Edits to a nanobody against an aminomethyltransferase C-terminal domain-containing protein

The target is an aminomethyltransferase C-terminal domain-containing protein from Actinomycetota, and the sequence used may be just one domain of it. All structures and binding effects described here are computed predictions, not experimental findings.

Target sequence: MVACQPDNGSVVPEEAAQILRSGTTEIVGRVTSSRMSPTLNRSICLAQVTKEFAAPGTSLEVLLVSGERITATVQEHHAHFDPEGVRLRG

Starting nanobody: QVQLQESGGGLVQPGGSLRLSCAASGLISNYLFMSWYRQAPGKERELVATTSFESGSTQYADSVKGRFTISRDNAKNTVSLQMNSLKPEDTAVYYCNLMLVETGRLAEYWGQGTQVTVSS

Predicted starting complex, target first:
Amino acid sequence: MVACQPDNGSVVPEEAAQILRSGTTEIVGRVTSSRMSPTLNRSICLAQVTKEFAAPGTSLEVLLVSGERITATVQEHHAHFDPEGVRLRG
Amino acid sequence: QVQLQESGGGLVQPGGSLRLSCAASGLISNYLFMSWYRQAPGKERELVATTSFESGSTQYADSVKGRFTISRDNAKNTVSLQMNSLKPEDTAVYYCNLMLVETGRLAEYWGQGTQVTVSS
Repeated sequence: MVACQPDNGSVVPEEAAQILRSGTTEIVGRVTSSRMSPTLNRSICLAQVTKEFAAPGTSLEVLLVSGERITATVQEHHAHFDPEGVRLRG
Repeated sequence: QVQLQESGGGLVQPGGSLRLSCAASGLISNYLFMSWYRQAPGKERELVATTSFESGSTQYADSVKGRFTISRDNAKNTVSLQMNSLKPEDTAVYYCNLMLVETGRLAEYWGQGTQVTVSS
């Protein structure tokens, strides 16, 4: 499980949104949590992706309900929660 | 192979209503979204409405909000577009679109289109 941020921070992907390898139709993961962060003033996501795509800085495409794909960037995991946390904060 | 069939288009006066339907057939798994697009002569195709099969959420183009409603029949793999308060600018060919997952890949299918004409 990784944290990622849509490059367009105003867009909140749906939970369960498919994640594609950039430039392809290959599915490499899905969004597991997605919300607008009032603290960061942008959308943030958690995602399950194959390990080949889990490194911070990796560019992914997230499929929106409209059929559009947006770019999202894998974040350093600690940037989004308490290092001691084992649960998502809602 | 997946096949999409639109129905319900036609000629209607301004202020009138139409209901479009799209039925999907064939061996299909892992539906993601079913959507309506439209294309007027000389214009680019634009998204009109979409619904997510997983969440049930919907989205609409600003130009149709409050007038069009997308709905689905969970039992029949059918999606409908109720179009009320129709205007001449709604005149277009309306296309059904389905996105789903096939063998680990995103797949997209289109119907042949149905004409909607709003005119006196």

Residues are numbered sequentially along each chain, without an antibody numbering scheme. The starting design sits against strands and loops of the target. In CDR1, the binder's L32 lies against target Q18, while F33 covers target L63, L64 and V65. In CDR2, S55 and S57 hydrogen-bond to target E14, E54 forms a salt bridge with target R30, and T50 and Q59 meet target V65. Framework residues Y37 and L47 hold target S66.

CDR3 runs alongside the target's T25 to I27, with backbone hydrogen bonds from binder G104 to I27 and from binder L106 to T25. Its M99, V101 and L106 side chains rest on a largely nonpolar patch formed by target L20, I27, L63 and G67. Each variant is made from the current lead, initially this design, and compared with it.

1. Here is how the L32M, F33G variant fares: it is predicted to bind the target far worse, with no reliable pose. In the lead, these CDR1 residues cover target Q18 and L63 to V65. Glycine leaves no side chain for that hydrophobic stretch, a plausible cause, though the methionine may contribute.

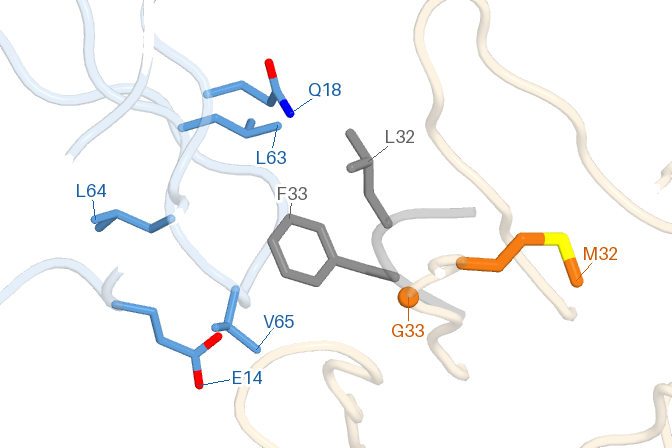
Edits L32M and F33G overlaid on the lead's pose near target Q18 and L63 to V65, with old side chains gray, new ones orange and target residues blue. Here and below, any dashes link polar atoms that lie close in one sampled model; some don't hold up in repeat predictions, and the text doesn't count them.

2. Predicted binding strength for the G104L, R105G variant is far lower than for the current lead, and its placement is uncertain. G104 pairs with the backbone of target I27, while R105 hydrogen-bonds to target T25 and lies along T25 and E26. One edit adds bulk to this close approach and the other strips a contacting side chain, so either could be responsible.

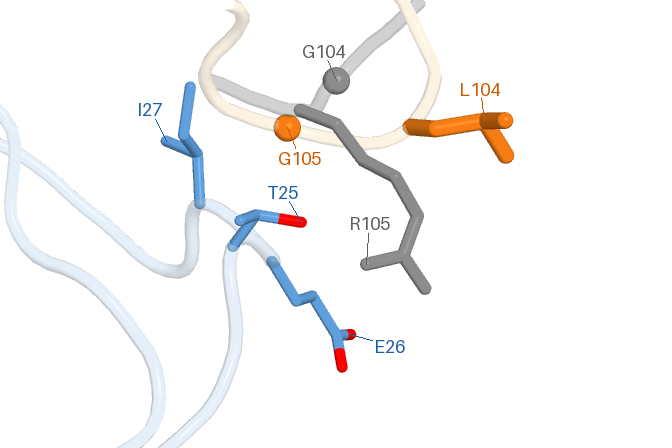
G104L and R105G overlaid on the lead's pose beside target T25, E26 and I27.

3. Against the current lead, S57T with M99F likely wins on predicted binding. In CDR2, position 57 trades its hydrogen bond to target E14 for a glancing contact. In CDR3, F99 keeps methionine's contact with target G67 but not with L63, and the binder's F33 now reaches G67 too. A flat ring may suit the exposed backbone of a glycine, although neither edit is tested alone. Both are carried forward.

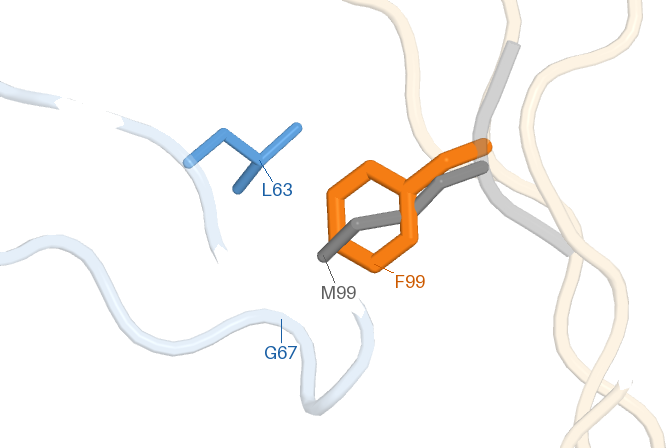
M99F with target L63 and G67.

4. The binder is altered by F33L. Its modelled grip on the target is thereby tightened. Leucine keeps the ring's contacts with target L63 and V65 and gives up G67. Since the gain comes without new contacts, a smaller hydrophobic side chain probably just fits this space more comfortably. The edit joins the lead.

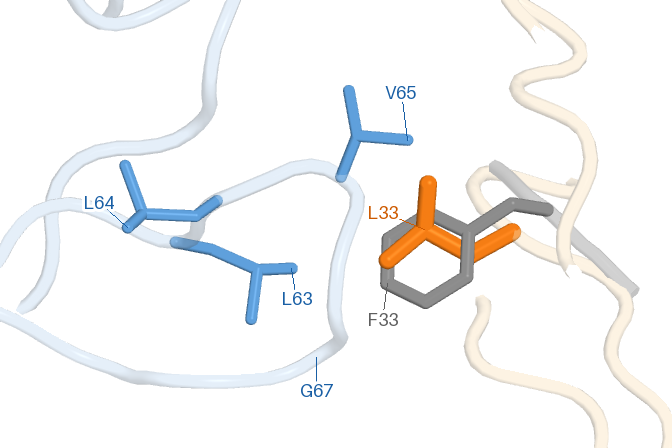
F33L against target L63, L64, V65 and G67.

5. In essence, S55A with G104D pushes predicted binding sharply downward, leaving no dependable pose. Alanine lacks the hydroxyl that bonds to target E14. Aspartate brings a negative charge to the backbone pairing with target I27, whose neighbor E26 is also acidic. The two effects cannot be separated here.

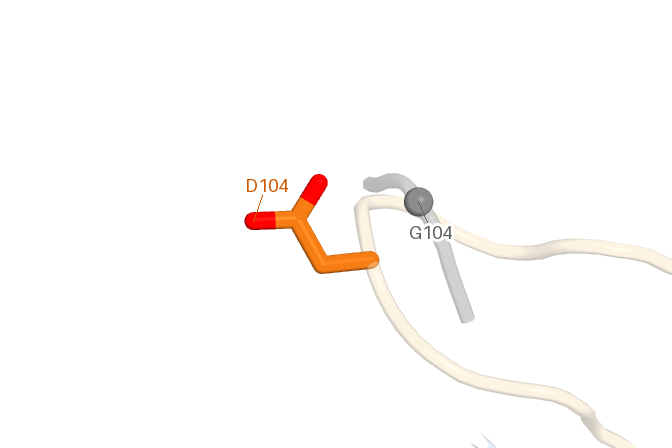
G104D overlaid on the lead's pose, with no target residue near enough to be drawn.

6. For S55G, the prediction is much poorer binding, and the model cannot settle on a complex. This single CDR2 edit removes the serine's hydrogen bond to target E14 and makes the loop more flexible. The hydroxyl appears to be an important anchor, and its loss could also account for variant 5.

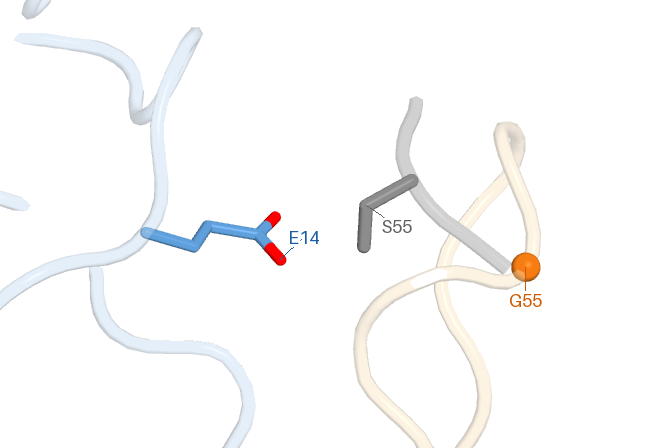
S55G overlaid on the lead's pose next to target E14.

7. Computed binding for the L33Y, G104Y variant falls far below that of the current lead, with no trustworthy pose. Tyrosine replaces both the compact leucine on target L63 and V65 and the glycine paired with target I27. Crowding is conceivable at either site, and position 33 has already favored leucine over a ring.

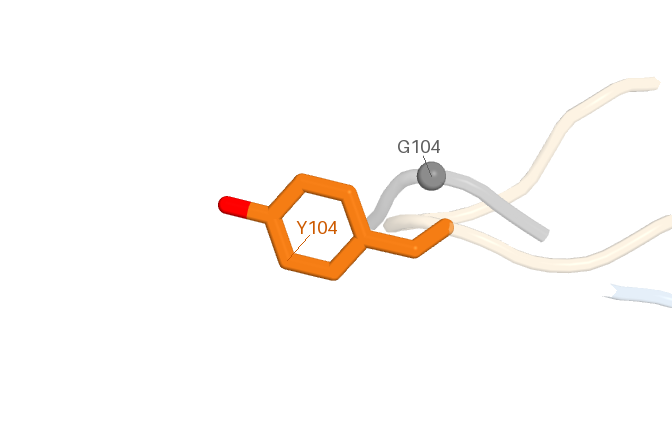
G104Y overlaid on the lead's pose, with no target residue within drawing range.

8. Set against the current lead, L32N with G104I is expected to lose heavily on binding. No convincing pose emerges. Asparagine puts a shorter, polar group where leucine lies against target Q18, and isoleucine branches right beside the backbone that bonds to target I27. This pair alone cannot show which matters more.

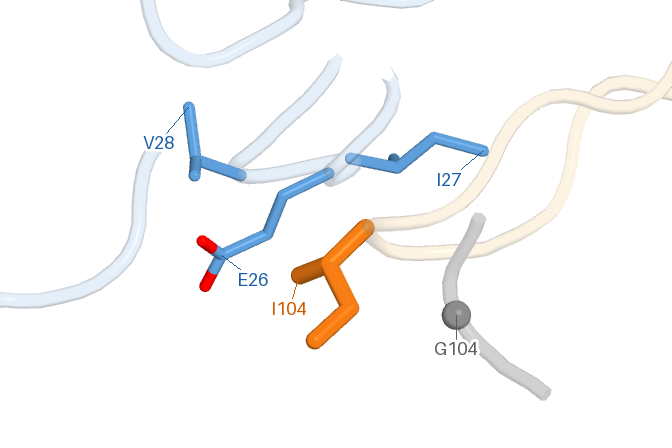
G104I overlaid on the lead's pose near target E26, I27 and V28.

9. The binder receives L32I and V101T. Its predicted hold on the target stays about as it was. I32 still rests on target Q18, and T101 on target I27. Both edits roughly preserve size, which seems sufficient even with a new hydroxyl at 101. Neither is retained.

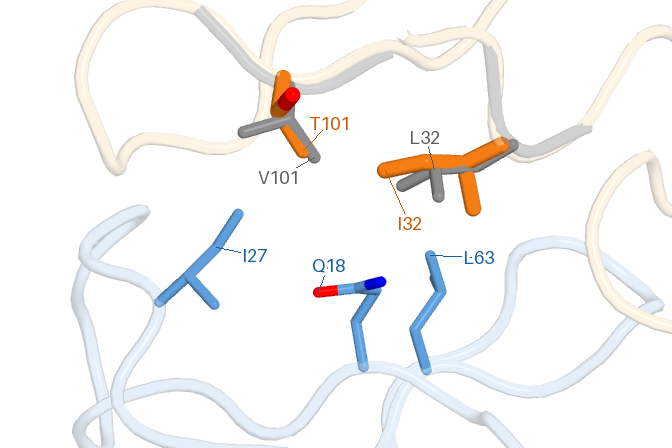
L32I and V101T with target Q18, I27 and L63.

10. Together, L33E and L106F drive expected binding steeply down, and the complex has no well-defined pose. Glutamate brings a charge to target L63 and V65, which cannot compensate it. Phenylalanine enlarges a residue that sits on target L20 and L63 while its backbone bonds to T25. Either could upset the hydrophobic center of the interface.

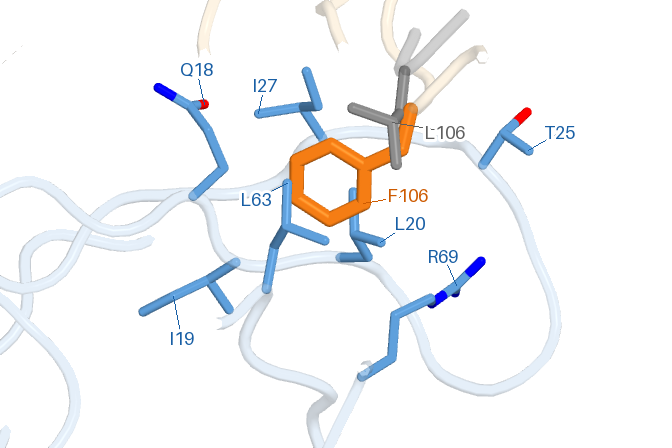
L106F overlaid on the lead's pose among target residues including L20, T25, I27 and L63.

11. The G104N variant comes out this way: it is predicted to bind about as well as the current lead. Asparagine preserves the backbone pairing with target I27 and adds a side-chain hydrogen bond to that same backbone. Glycine is therefore not essential, perhaps because asparagine also adopts turn conformations that most residues find costly. The extra bond brings no clear gain, and the lead keeps G104.

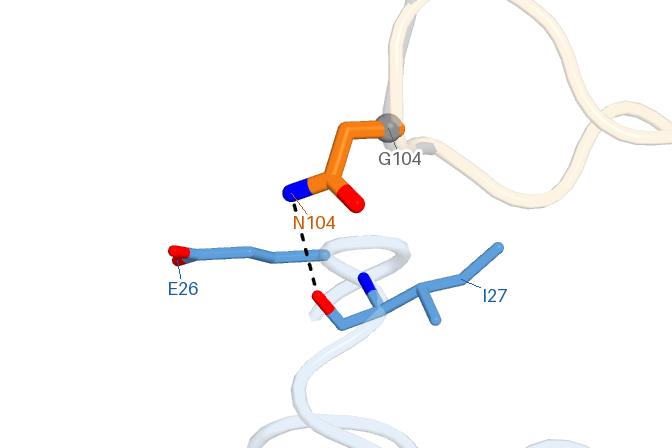
G104N beside target E26 and I27.

12. Modelled binding strength for S52Y with R105Y is much lower than for the current lead, and no credible pose is found. In the lead, CDR2 residue S52 hydrogen-bonds to target E14, and R105 engages target T25 and E26. Tyrosine can donate a hydrogen bond, but its hydroxyl sits on a long, rigid ring and may reproduce neither geometry.

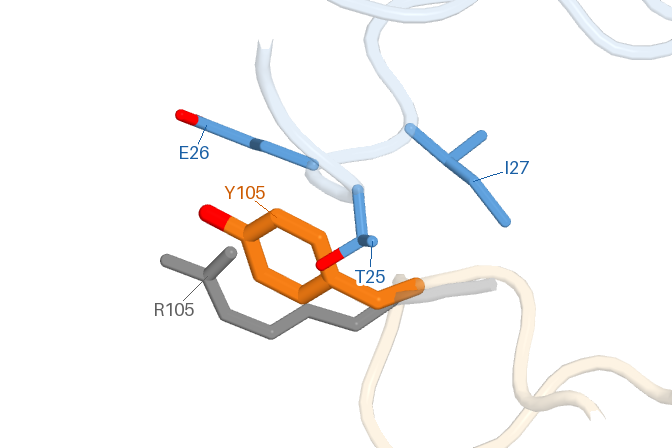
R105Y overlaid on the lead's pose by target T25, E26 and I27.

13. Compared with the current lead, S55R likely loses by a wide margin on predicted binding. The nanobody adopts a different pose. In place of serine's bond to target E14, arginine lies against target E15, forms a salt bridge with it and hydrogen-bonds to the backbone of target S34. A complementary charge apparently cannot replace a short donor in the original position.

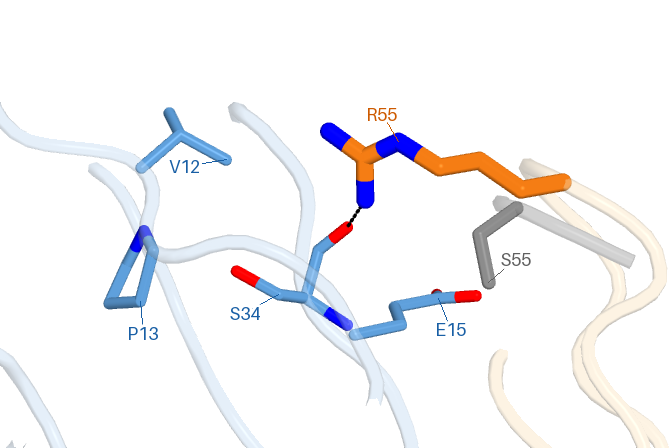
S55R in an overlay of the two designs, with target V12, P13, E15 and S34.

14. The binder is changed by F99Q. Its computed grip is thereby loosened. The lead's phenylalanine makes only light contact with target G67 in this comparison, and glutamine merely grazes target L63 and G67. Such faint contacts explain little, but a polar amide may suit this nonpolar patch less well than a ring. F99 stays.

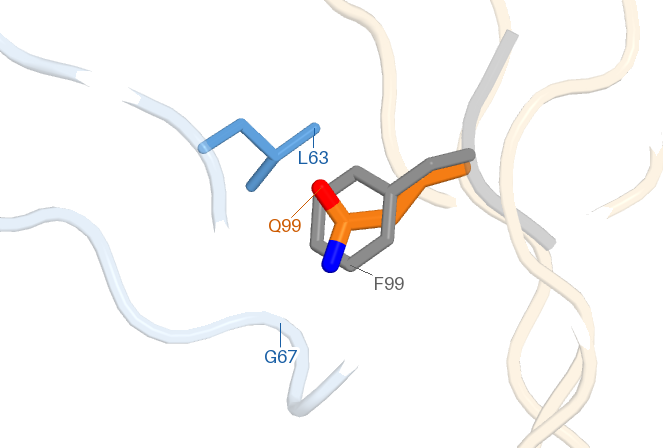
F99Q near target L63 and G67.

15. On its own, G104I pushes predicted binding far downward, with no reliable placement. This edit alone is thus enough to explain variant 8. Since glycine and asparagine both support the pairing with target I27, the likely difficulty is a branched side chain that resists the backbone shape this loop needs.

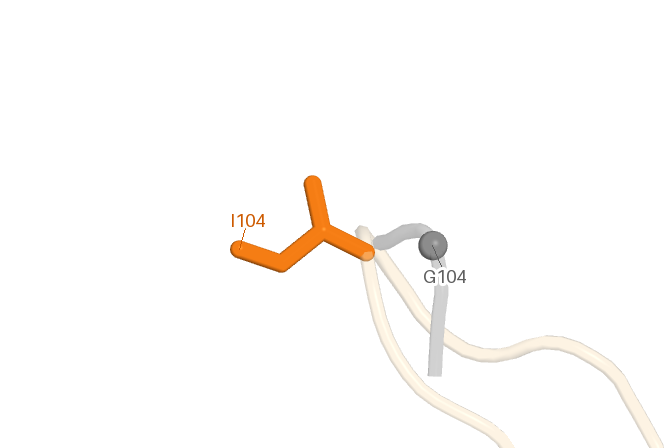
G104I overlaid on the lead's pose, with no target residue close enough to appear.

16. Here is the result for L33F with L106I: the variant is predicted to bind far worse. The pose shifts. F33 adds target L64 and G67 to its contacts with L63 and V65, while I106 adds target Q18 and I27 and keeps L20, L63 and the backbone bond to T25. More contact need not mean a better fit. The phenylalanine reverses the favorable edit of variant 4, and the isoleucine's share is unknown.

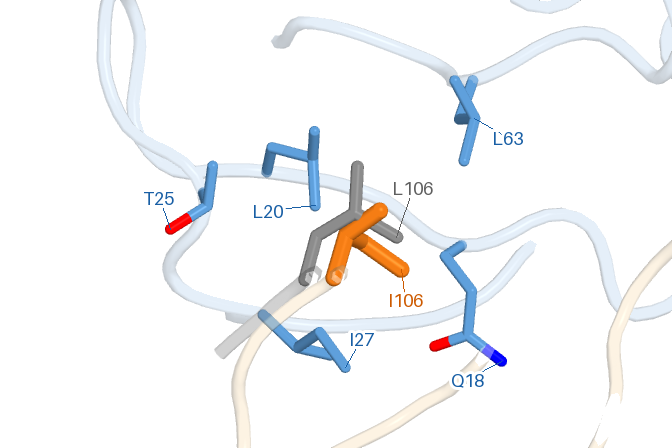
L106I among target Q18, L20, T25, I27 and L63.

17. Expected binding strength for the T50I variant is far below that of the current lead, and its pose is unresolved. The CDR2 threonine both rests on target V65 and hydrogen-bonds to its backbone. Isoleucine is larger and has no hydroxyl, so it may crowd the site while leaving a backbone group without its partner.

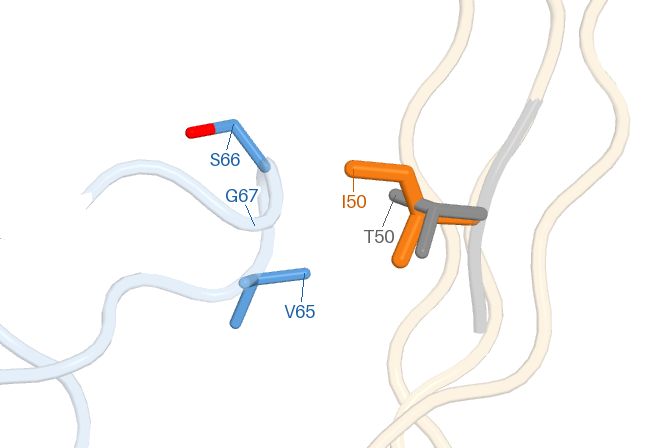
T50I overlaid on the lead's pose at target V65, S66 and G67.

18. Against the current lead, E54Q with V101N likely wins on predicted binding. By now E54 has no salt bridge to target R30 and only brushes target A16, whereas Q54 settles against A16. N101 keeps valine's contact with target I27. Elsewhere, the binder's L106 gains contact with I27, and its R105 lies less closely against target T25. Removing a negative charge near target E14 and E15 may help, but the credit cannot be divided. Both edits are carried forward.

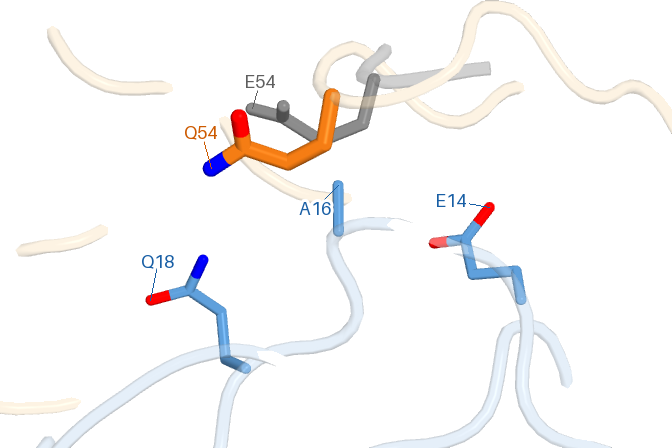
E54Q with target E14, A16 and Q18.

19. The binder is altered by S52R and F99Y. Its predicted grip is thereby greatly loosened. R52 replaces serine's hydrogen bond to target E14 with a salt bridge and leans on target A16 and A17, but the binder's S55 loses its own bond to E14. Y99 moves from target G67 to L63. The arginine may displace a useful pair of small donors, though the tyrosine could also be costly.

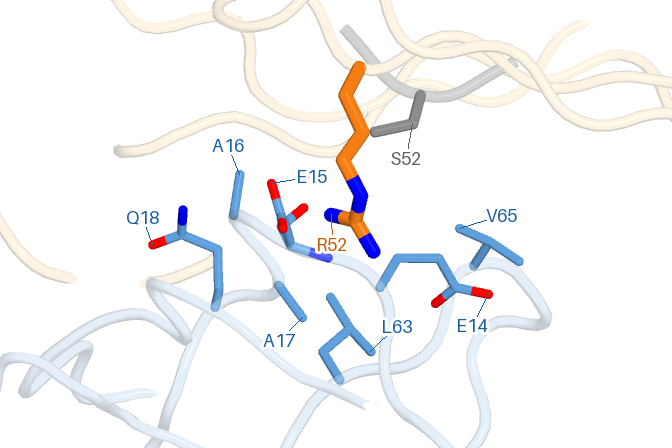
S52R among target residues including E14, E15, A16 and A17.

The best design overall is variant 18, which carries F33L, E54Q, S57T, M99F and V101N. It is predicted to bind far better than the starting design, and its interface is modelled with confidence.

Final nanobody: QVQLQESGGGLVQPGGSLRLSCAASGLISNYLLMSWYRQAPGKERELVATTSFQSGTTQYADSVKGRFTISRDNAKNTVSLQMNSLKPEDTAVYYCNLFLNETGRLAEYWGQGTQVTVSS

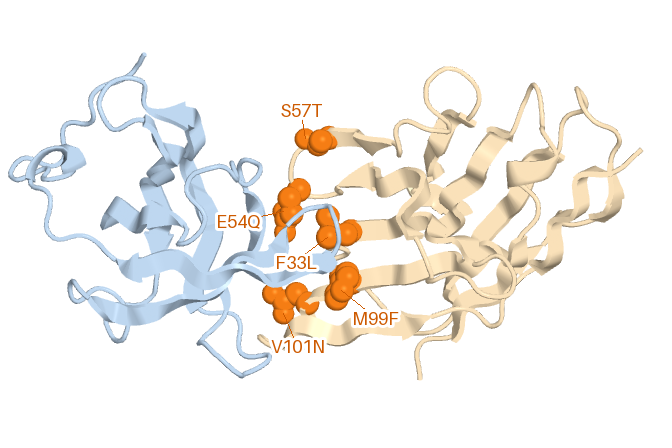
The whole final complex, with the target pale blue, the binder pale orange and side chains that differ from the start shown as orange spheres.

The predictions favor a binder that combines compact hydrophobic packing with closely placed hydrogen bonds. Target L20, I27, L63 and V65 are best served by leucines at binder positions 33 and 106, with phenylalanine at 99 over target G67. Target E14 favors small hydroxyl donors at 52 and 55, the evidence being most direct for 55. The backbone of target V65 favors threonine at 50, and binder Y37 and L47 hold the adjoining S66 in both the starting and final designs.

Along target T25 to I27, the predictions favor preserving the CDR3 backbone pairing, with glycine or asparagine at binder position 104. Arginine remains at 105, although it is never replaced alone. There appears to be more freedom at 32, for leucine or isoleucine, and at 101, for small residues including polar ones. Neutral glutamine at 54 is favored in combination with N101.

The predictions argue against isoleucine at 50 or 104, glutamine at 99, a return to phenylalanine at 33, and glycine or arginine at 55. Paired edits also cast doubt on a charge at 33 and on large side chains at 52. On this surface, added salt bridges and extra contacts do not appear to repay the loss of a well-fitted arrangement.